# Design review: an antibody Fv against a zinc-ribbon protein

The target is a zinc-ribbon domain-containing protein from Bacillales, possibly a single domain of it.

Target sequence: MTQTNDKLTCIKCGFEPEYESAEFCMNCGYELDSNYCTNDHCMSRNNGERIPLPSYACFCDGCGSESTYYLDGFISPSNVDRN

Starting Fv: VH: QVQLVQSGAEVKKPGSSVKVSCKASGGSLINHTVSWVRQAPGQGLEWMGWILLFFGSTNYAQKFQGRVIITADESSNTAYMELNSLKSEDTAVYYCAKKDKPVTDSSGNQVNGGTYIWGQGTMVTVSS VL: DIVLTQTPLSLPVSLGDQASISCRSSQSLLDGGKTNNLHWYLQKPGQSPKLLIYKASNRASGVPDRFSGSGSGTDFTLKISRVEAEDLGVYFCSQRGPSRRLTFGAGTKLELK

Predicted complex (target, then binder):
Amino acid sequence: MTQTNDKLTCIKCGFEPEYESAEFCMNCGYELDSNYCTNDHCMSRNNGERIPLPSYACFCDGCGSESTYYLDGFISPSNVDRN
Amino acid sequence: QVQLVQSGAEVKKPGSSVKVSCKASGGSLINHTVSWVRQAPGQGLEWMGWILLFFGSTNYAQKFQGRVIITADESSNTAYMELNSLKSEDTAVYYCAKKDKPVTDSSGNQVNGGTYIWGQGTMVTVSS
Amino acid sequence: DIVLTQTPLSLPVSLGDQASISCRSSQSLLDGGKTNNLHWYLQKPGQSPKLLIYKASNRASGVPDRFSGSGSGTDFTLKISRVEAEDLGVYFCSQRGPSRRLTFGAGTKLELK
Repeated sequence: MTQTNDKLTCIKCGFEPEYESAEFCMNCGYELDSNYCTNDHCMSRNNGERIPLPSYACFCDGCGSESTYYLDGFISPSNVDRN
Repeated sequence: QVQLVQSGAEVKKPGSSVKVSCKASGGSLINHTVSWVRQAPGQGLEWMGWILLFFGSTNYAQKFQGRVIITADESSNTAYMELNSLKSEDTAVYYCAKKDKPVTDSSGNQVNGGTYIWGQGTMVTVSS
Repeated sequence: DIVLTQTPLSLPVSLGDQASISCRSSQSLLDGGKTNNLHWYLQKPGQSPKLLIYKASNRASGVPDRFSGSGSGTDFTLKISRVEAEDLGVYFCSQRGPSRRLTFGAGTKLELK
């Protein structure tokens, strides 16, 4: 059905959209978004498109760069203790 | 149907600040991004930044970073854009905009994605 | 940020002419290999922008069929098959990129010769 991870879960309530083209969350009405790698160099491995990431990803698994969700403050790493 | 109504035109002196309001009716802004865009006379549109009302987070275009402050008041369903240290080149019509509600097609897909509802615009004139 | 480059910046026409406006993006606007997130607006003097074409090729409600959009990825075209007086104004492309950042083309002024 869908071919990407963009809009997998609502950033407000966590509900998963039923359709790839959904613009708003069916559960809470929040405007849906998509999560991407912020490194433009990664686009070369995805036919010039930005690399989509799961909604929970703070970093790109290919290059380690921050995700758009992390930089926008929607998510933060879990289960990490630095002191 | 949601409508965005902006505050009235303003005449400002260089070095001052302006704060433009954008009140929504017919629907709540809490679940939406409100973007601010300006257009100088005879020029194109410039995106200034946005606010996500629920999270309170903002994102500003680099050109305006340090001079623009975008805020919102959930209880009054109003977003605000404040531009500081005004110069004559800041003379423009300032618009607020939010994403329009989609329509679901017969296949269950939402359409009208990426489309926006625009406020009527607020003329800000900066002159000595 | 994604840069949208429109050509031409000014397009003088006679009524009844065909008009063609190009928008080129610095990055692909194709999402999921399928949807092009490029939109076209018309702005008449003293008015807010009005949507003409969404997602590259879909006419907005009430838009005459003389308007058509085409293109994919980085290259997009708006065509008007027969220009009418009401079509005069400034046309611009727009897109909503990652982190909900909007960018716009500089605009194309469609004007009488």

The site consists mostly of loops, with hydrophobic residues (Ile11, Phe24, Tyr30, Tyr36, Phe74) among acidic ones (Glu23, Glu31, Asp33, Glu49, Asp72). Numbering is sequential along each chain, rather than by an antibody scheme. All structures and binding changes were computed, not measured.

## 1. Heavy-chain Asp100Ser

Asp100Ser was predicted to bind as strongly as the starting design, which remained the lead. Both side chains only grazed target Phe24, suggesting that this CDR-H3 charge mattered little.

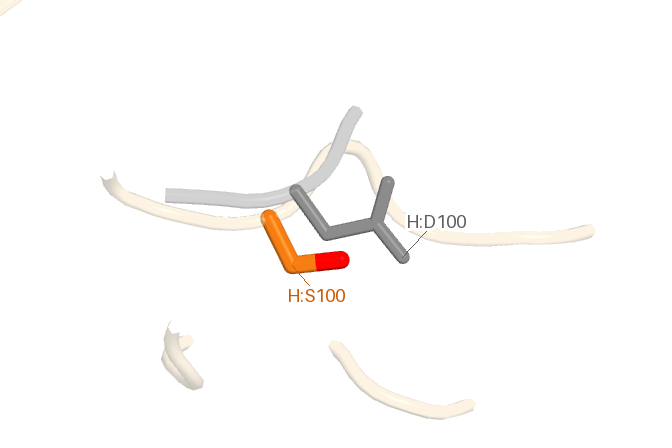
Heavy-chain Asp100Ser, old side chain gray and new orange; target residues, blue in these close-ups, are too distant to appear. In every panel, a dashed line is a polar contact in that particular model; the discussion ignores those that don't recur across predictions.

## 2. Heavy-chain Ser57Gly

Introducing Ser57Gly left predicted binding intact, and the lead stood. The CDR-H2 serine had only brushed target Asp72 and Phe74. Glycine made no steady contact, and heavy-chain Thr33 lost a hydrogen bond to target Glu31 at little apparent cost.

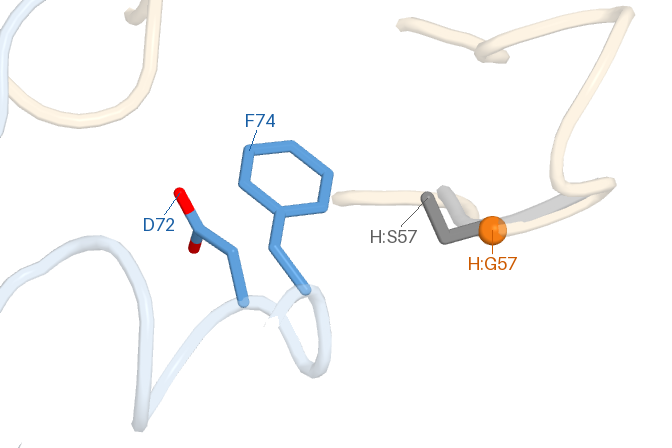
Heavy-chain Ser57Gly with target Asp72 and Phe74.

## 3. Heavy-chain Leu52Ile

Leu52Ile seemed favorable to predicted binding and became the current lead. Leucine had packed against target Phe74, whereas isoleucine reached Tyr30 too, perhaps because its earlier branching fitted these rings better. Light-chain Arg100 gained a hydrogen bond to target Tyr30, although it and heavy-chain Thr33 gave up some contacts with Glu31.

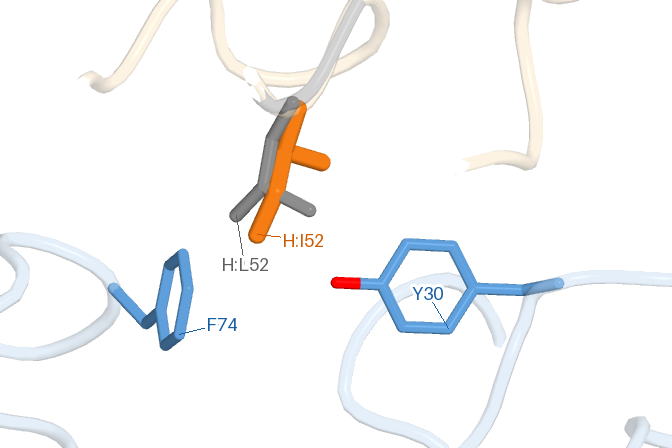
Heavy-chain Leu52Ile with target Tyr30 and Phe74.

## 4. Heavy-chain Phe54Met

In silico, the Phe54Met variant's affinity fell far below the current lead's, and it was dropped. The CDR-H2 ring had rested against target Lys12; with methionine, no reliable complex emerged. A flexible chain probably could not replace that flat surface.

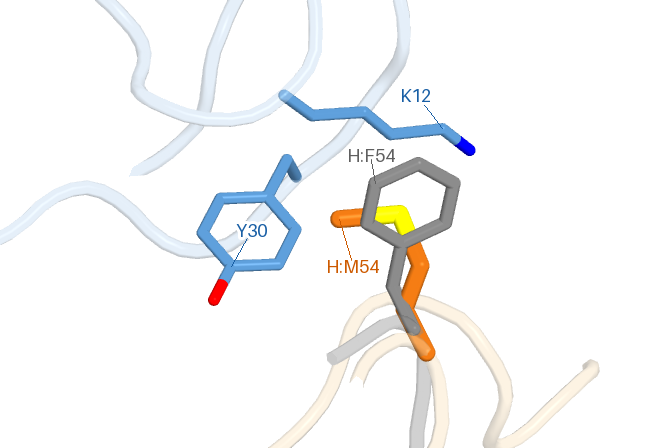
Heavy-chain Phe54Met with target Lys12 and Tyr30.

## 5. Heavy-chain 31, 32 and 112; light-chain 30

Heavy-chain Asn31Trp/His32Leu/Asn112Lys with light-chain Leu30Tyr was predicted to bind far more weakly and was discarded, its placement uncertain. Asn31 had hydrogen-bonded to target Lys12 and the backbones of Cys28 and Glu31, a close polar fit that tryptophan could plausibly disrupt. However, His32 and Leu30 had also packed against target Phe24 and Glu49, respectively, so the cause was unresolved.

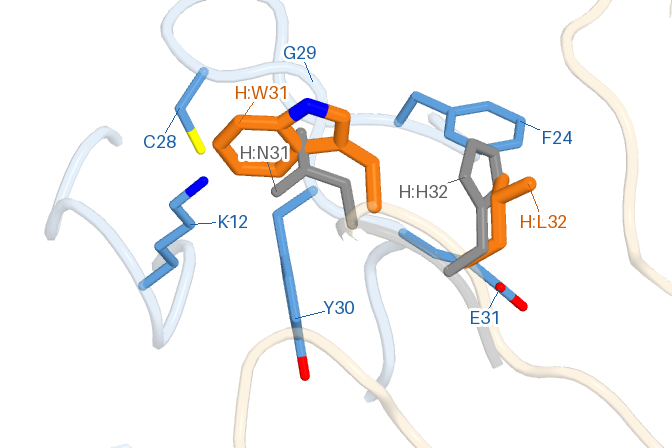
Heavy-chain Asn31Trp/His32Leu laid onto the earlier pose, with target Lys12, Phe24 and Cys28 through Glu31.

## 6. Heavy-chain 33 and 100; light-chain 27 and 99

Introducing heavy-chain Thr33Pro/Asp100Ser with light-chain Gln27Asn/Ser99Tyr sharply lowered predicted binding, leaving no dependable pose and the lead unchanged. Thr33 had hydrogen-bonded through its backbone to target Glu31, Gln27 to target Asp40 and Arg50, and Ser99 to target Asp72. Proline lacks a backbone NH, asparagine has less reach, and tyrosine is bulky. Any could have contributed; Asp100Ser alone had been neutral.

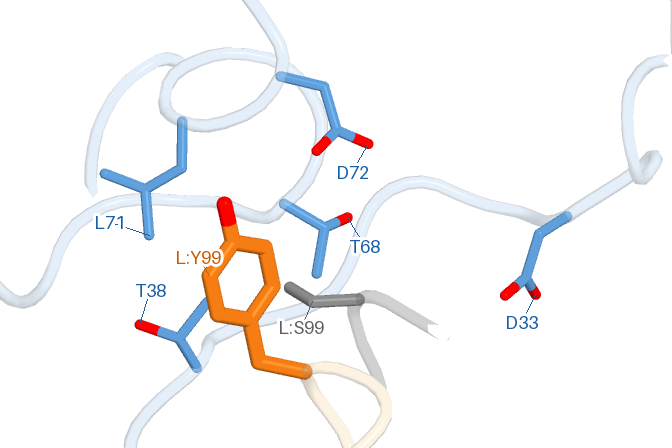
Light-chain Ser99Tyr with target Asp33, Thr68 and Asp72.

## 7. Light-chain Pro98Ile

Pro98Ile appeared inconsequential for predicted binding and was not kept. Isoleucine preserved the CDR-L3 proline's packing against target Tyr36 and Arg50 and added Thr68. Nonpolar contact, rather than the ring itself, seemed sufficient.

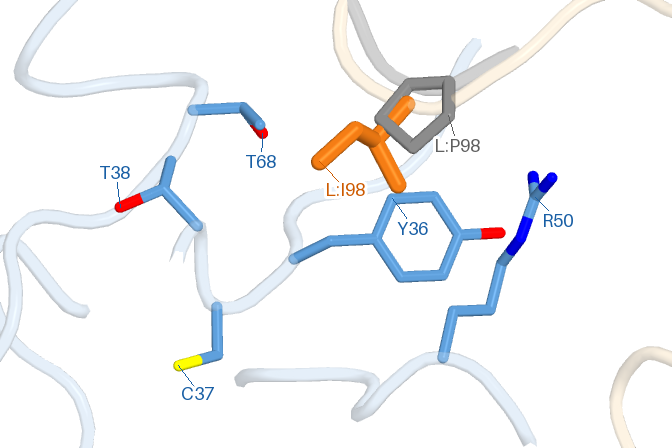
Light-chain Pro98Ile with target Tyr36, Arg50 and Thr68.

## 8. Light-chain 31, 98, 99 and 100

Computed affinity for Asp31Thr/Pro98Ser/Ser99Gly/Arg100Lys declined steeply, and the lead stood. No trustworthy pose was found. Asp31 had been marginal, but the other residues had packed against target Tyr36 and Arg50, hydrogen-bonded to Asp72 and paired with Asp33. Rewriting that CDR-L3 stretch may have removed too much support at once.

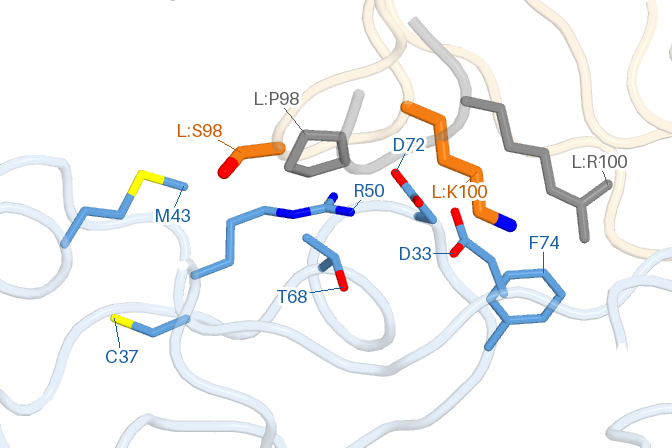
Light-chain Pro98Ser/Arg100Lys with target Asp33, Arg50, Thr68 and Asp72.

## 9. Heavy-chain 55; light-chain 30, 55 and 100

Heavy-chain Phe55Gly with light-chain Leu30Ile/Lys55Arg/Arg100Phe was modelled as binding far more weakly and was set aside without a credible pose. Glycine removed a ring that had packed against target Ile11, Tyr30 and Phe74, while phenylalanine removed the charge paired with target Asp33. These were likelier causes than the conservative swaps, though none was isolated.

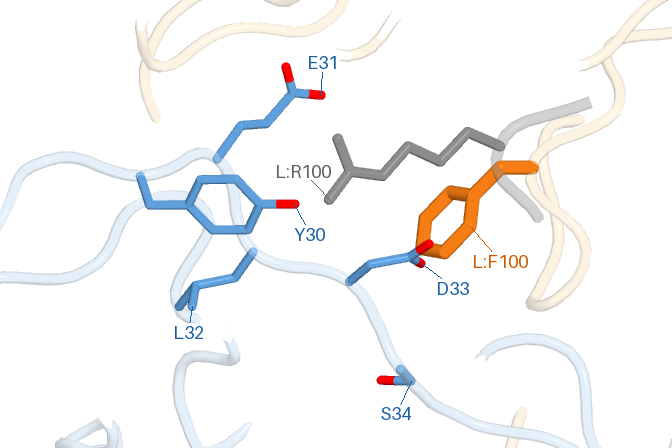
Light-chain Arg100Phe laid onto the earlier pose, with target Tyr30 through Ser34.

## 10. Heavy-chain Asn112Pro

Introducing Asn112Pro left expected binding unchanged, and it was not adopted. The CDR-H3 asparagine had no steady contact. Proline packed against target Glu23, but heavy-chain Asn59 lost its hydrogen bond to target Asp72, possibly offsetting any gain.

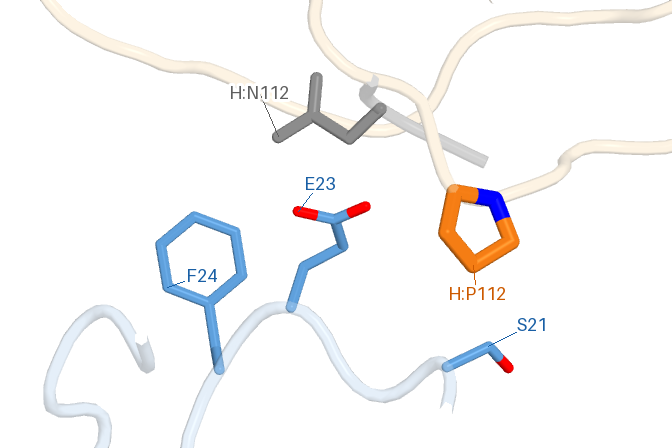
Heavy-chain Asn112Pro with target Ser21, Glu23 and Phe24.

## 11. Heavy-chain 52; light-chain 28, 33 and 96

Heavy-chain Ile52Leu with light-chain Ser28Gly/Gly33Ser/Arg96Trp seemed highly unfavorable to predicted binding, gave no reliable pose and was dropped. Besides undoing round 3, it altered Gly33, whose backbone had bonded to target Glu49, and removed Arg96's salt bridge to target Glu31. Placing tryptophan against that acid was a plausible but unproven cause.

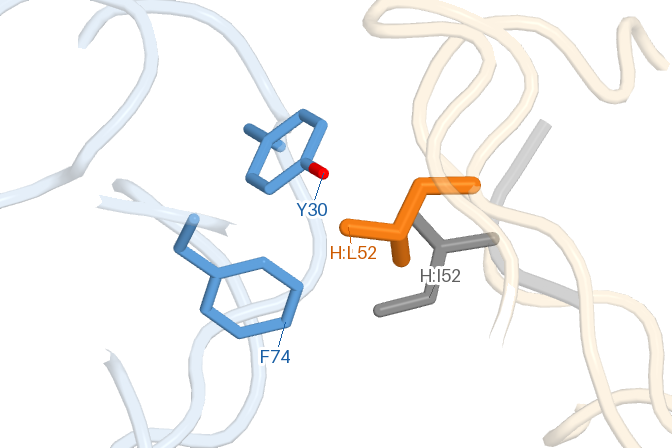
Heavy-chain Ile52Leu with target Tyr30 and Phe74.

## 12. Light-chain Ser99Trp

In silico, Ser99Trp's affinity declined relative to the current lead, which was retained. Serine had hydrogen-bonded to target Asp72, and the variant could not be placed with confidence. A large ring probably crowded this polar spot, consistent with Ser99Tyr in round 6.

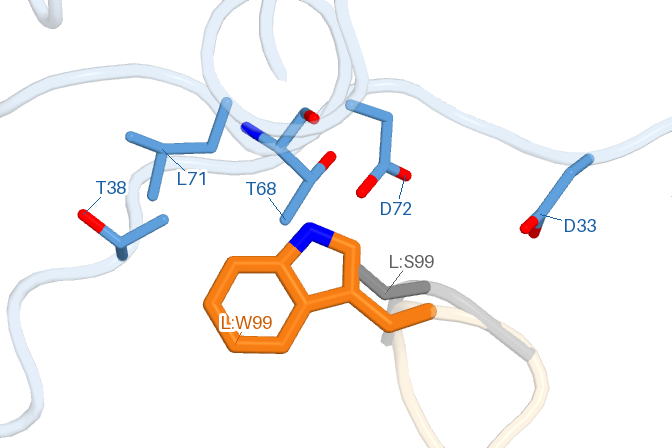
Light-chain Ser99Trp with target Asp33, Thr68 and Asp72.

## 13. Heavy-chain 55 and 116; light-chain 32 and 33

Heavy-chain Phe55Trp/Tyr116Leu with light-chain Gly32Asp/Gly33Arg was predicted to bind more strongly and became the current lead. Trp55 kept the packing against target Ile11, Tyr30 and Phe74, reached Lys12 and hydrogen-bonded to Tyr30, as an indole can and a phenyl ring cannot. Position 116 made no steady contact either way.

In CDR-L1, both glycines had bonded through their backbones to target Glu49. Asp32 instead hydrogen-bonded to target Ser34 and Tyr36 and packed against Pro52, while Arg33 reached the backbones of target Glu20 and Ala22. Salt bridges also formed from heavy-chain Lys99 to target Glu31 and from light-chain Lys34 to target Glu49. No single mutation could be credited.

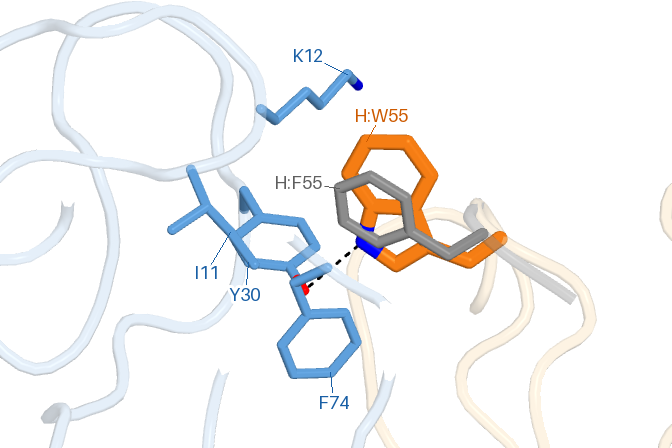
Heavy-chain Phe55Trp with target Ile11, Lys12, Tyr30 and Phe74.

## 14. Light-chain Arg100Lys

Introducing Arg100Lys preserved predicted binding, and the lead stood. Lysine kept the salt bridge to target Asp33 but lost arginine's hydrogen bond to the target Glu31 backbone, suggesting that the charge mattered more.

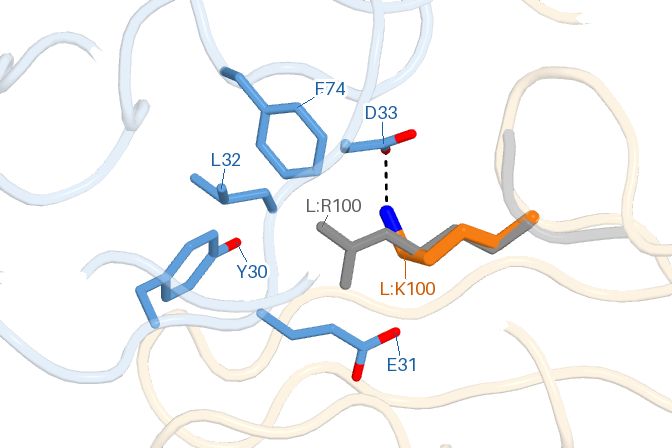
Light-chain Arg100Lys with target Tyr30, Glu31 and Asp33.

## 15. Heavy-chain Leu53Gln

Leu53Gln appeared favorable to predicted binding and was carried forward. Neither side chain contacted the target steadily, so the effect was presumably indirect. Heavy-chain Ser57 gained a hydrogen bond to the backbone of target Asp72, and heavy-chain Gln110 engaged target Ala22 and Glu23, perhaps through a shift in the loops.

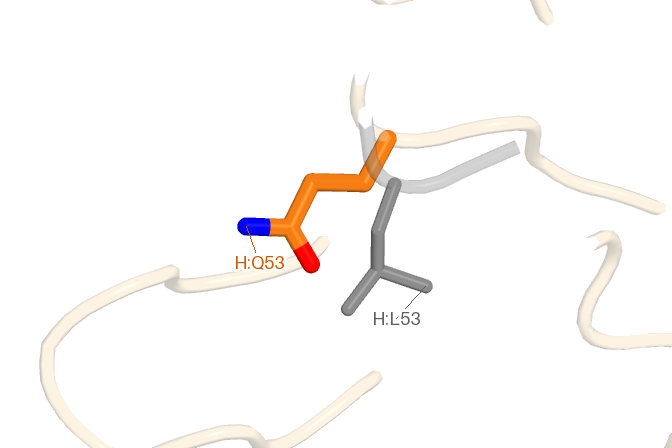
Heavy-chain Leu53Gln, with no target residue close enough to draw.

## 16. Light-chain Arg100Lys

Now combined with heavy-chain Gln53, Arg100Lys improved computed affinity and became the current lead. Lysine again held target Asp33, giving up arginine's hydrogen bonds to Tyr30 and Glu31. Heavy-chain Gly114 gained a backbone hydrogen bond to target Glu23, and light-chain Ser99 packed against target Thr68, while other bonds were lost. The contacts did not clearly explain the difference from round 14.

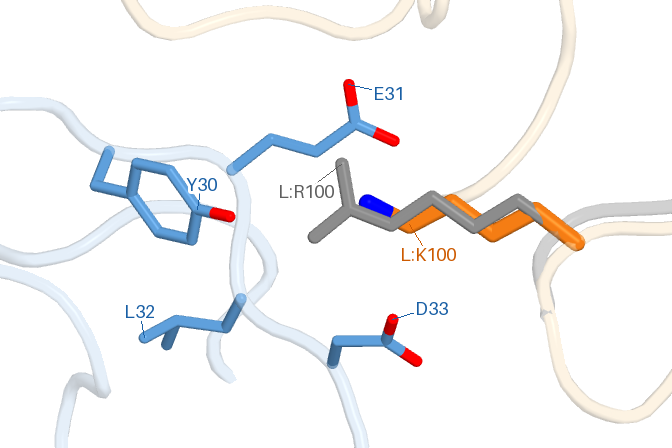
Light-chain Arg100Lys with target Tyr30 through Asp33.

## What the predictions favor

The best design carried heavy-chain Leu52Ile/Leu53Gln/Phe55Trp/Tyr116Leu and light-chain Gly32Asp/Gly33Arg/Arg100Lys. It was predicted to bind far better than the start, with a confidently modelled interface.

Final Fv: VH: QVQLVQSGAEVKKPGSSVKVSCKASGGSLINHTVSWVRQAPGQGLEWMGWIIQFWGSTNYAQKFQGRVIITADESSNTAYMELNSLKSEDTAVYYCAKKDKPVTDSSGNQVNGGTLIWGQGTMVTVSS VL: DIVLTQTPLSLPVSLGDQASISCRSSQSLLDDRKTNNLHWYLQKPGQSPKLLIYKASNRASGVPDRFSGSGSGTDFTLKISRVEAEDLGVYFCSQRGPSKRLTFGAGTKLELK

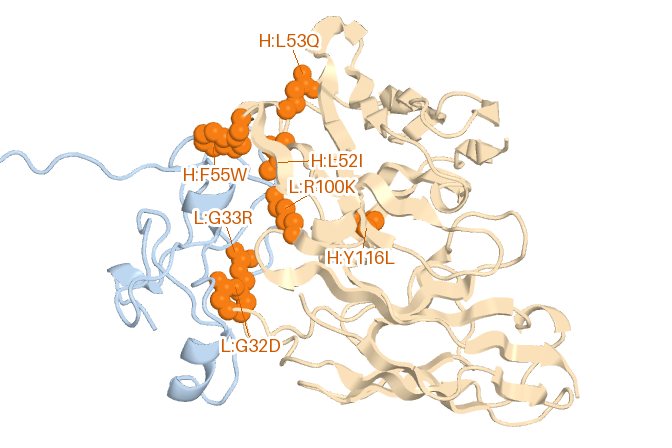
The final complex, target pale blue and binder pale orange, with side chains changed from the start as orange spheres.

The predictions favored a hydrophobic CDR-H2 against target Ile11, Lys12, Tyr30 and Phe74: isoleucine at heavy-chain 52 and aromatics at 54 and 55. Beside it, heavy-chain Asn31 supplied a compact hydrogen-bonding anchor, and glutamine was preferred over leucine at heavy-chain 53.

Positive charges met the target's acids: heavy-chain Lys99 at Glu23 and Glu31, and light-chain Lys55 at Glu23, Arg96 at Glu31, Lys100 at Asp33 and Lys34 at Glu49. Light-chain 98 accepted proline or isoleucine against target Tyr36, and small, polar Ser99 suited target Asp72. Light-chain Asp32 and Arg33 broadened the polar contacts, though they were tested only within a group.

The clearest changes to avoid were methionine at heavy-chain 54 and tryptophan at light-chain 99. Combinations that stripped away established hydrogen bonds, aromatic packing or salt bridges also fared poorly in the predictions.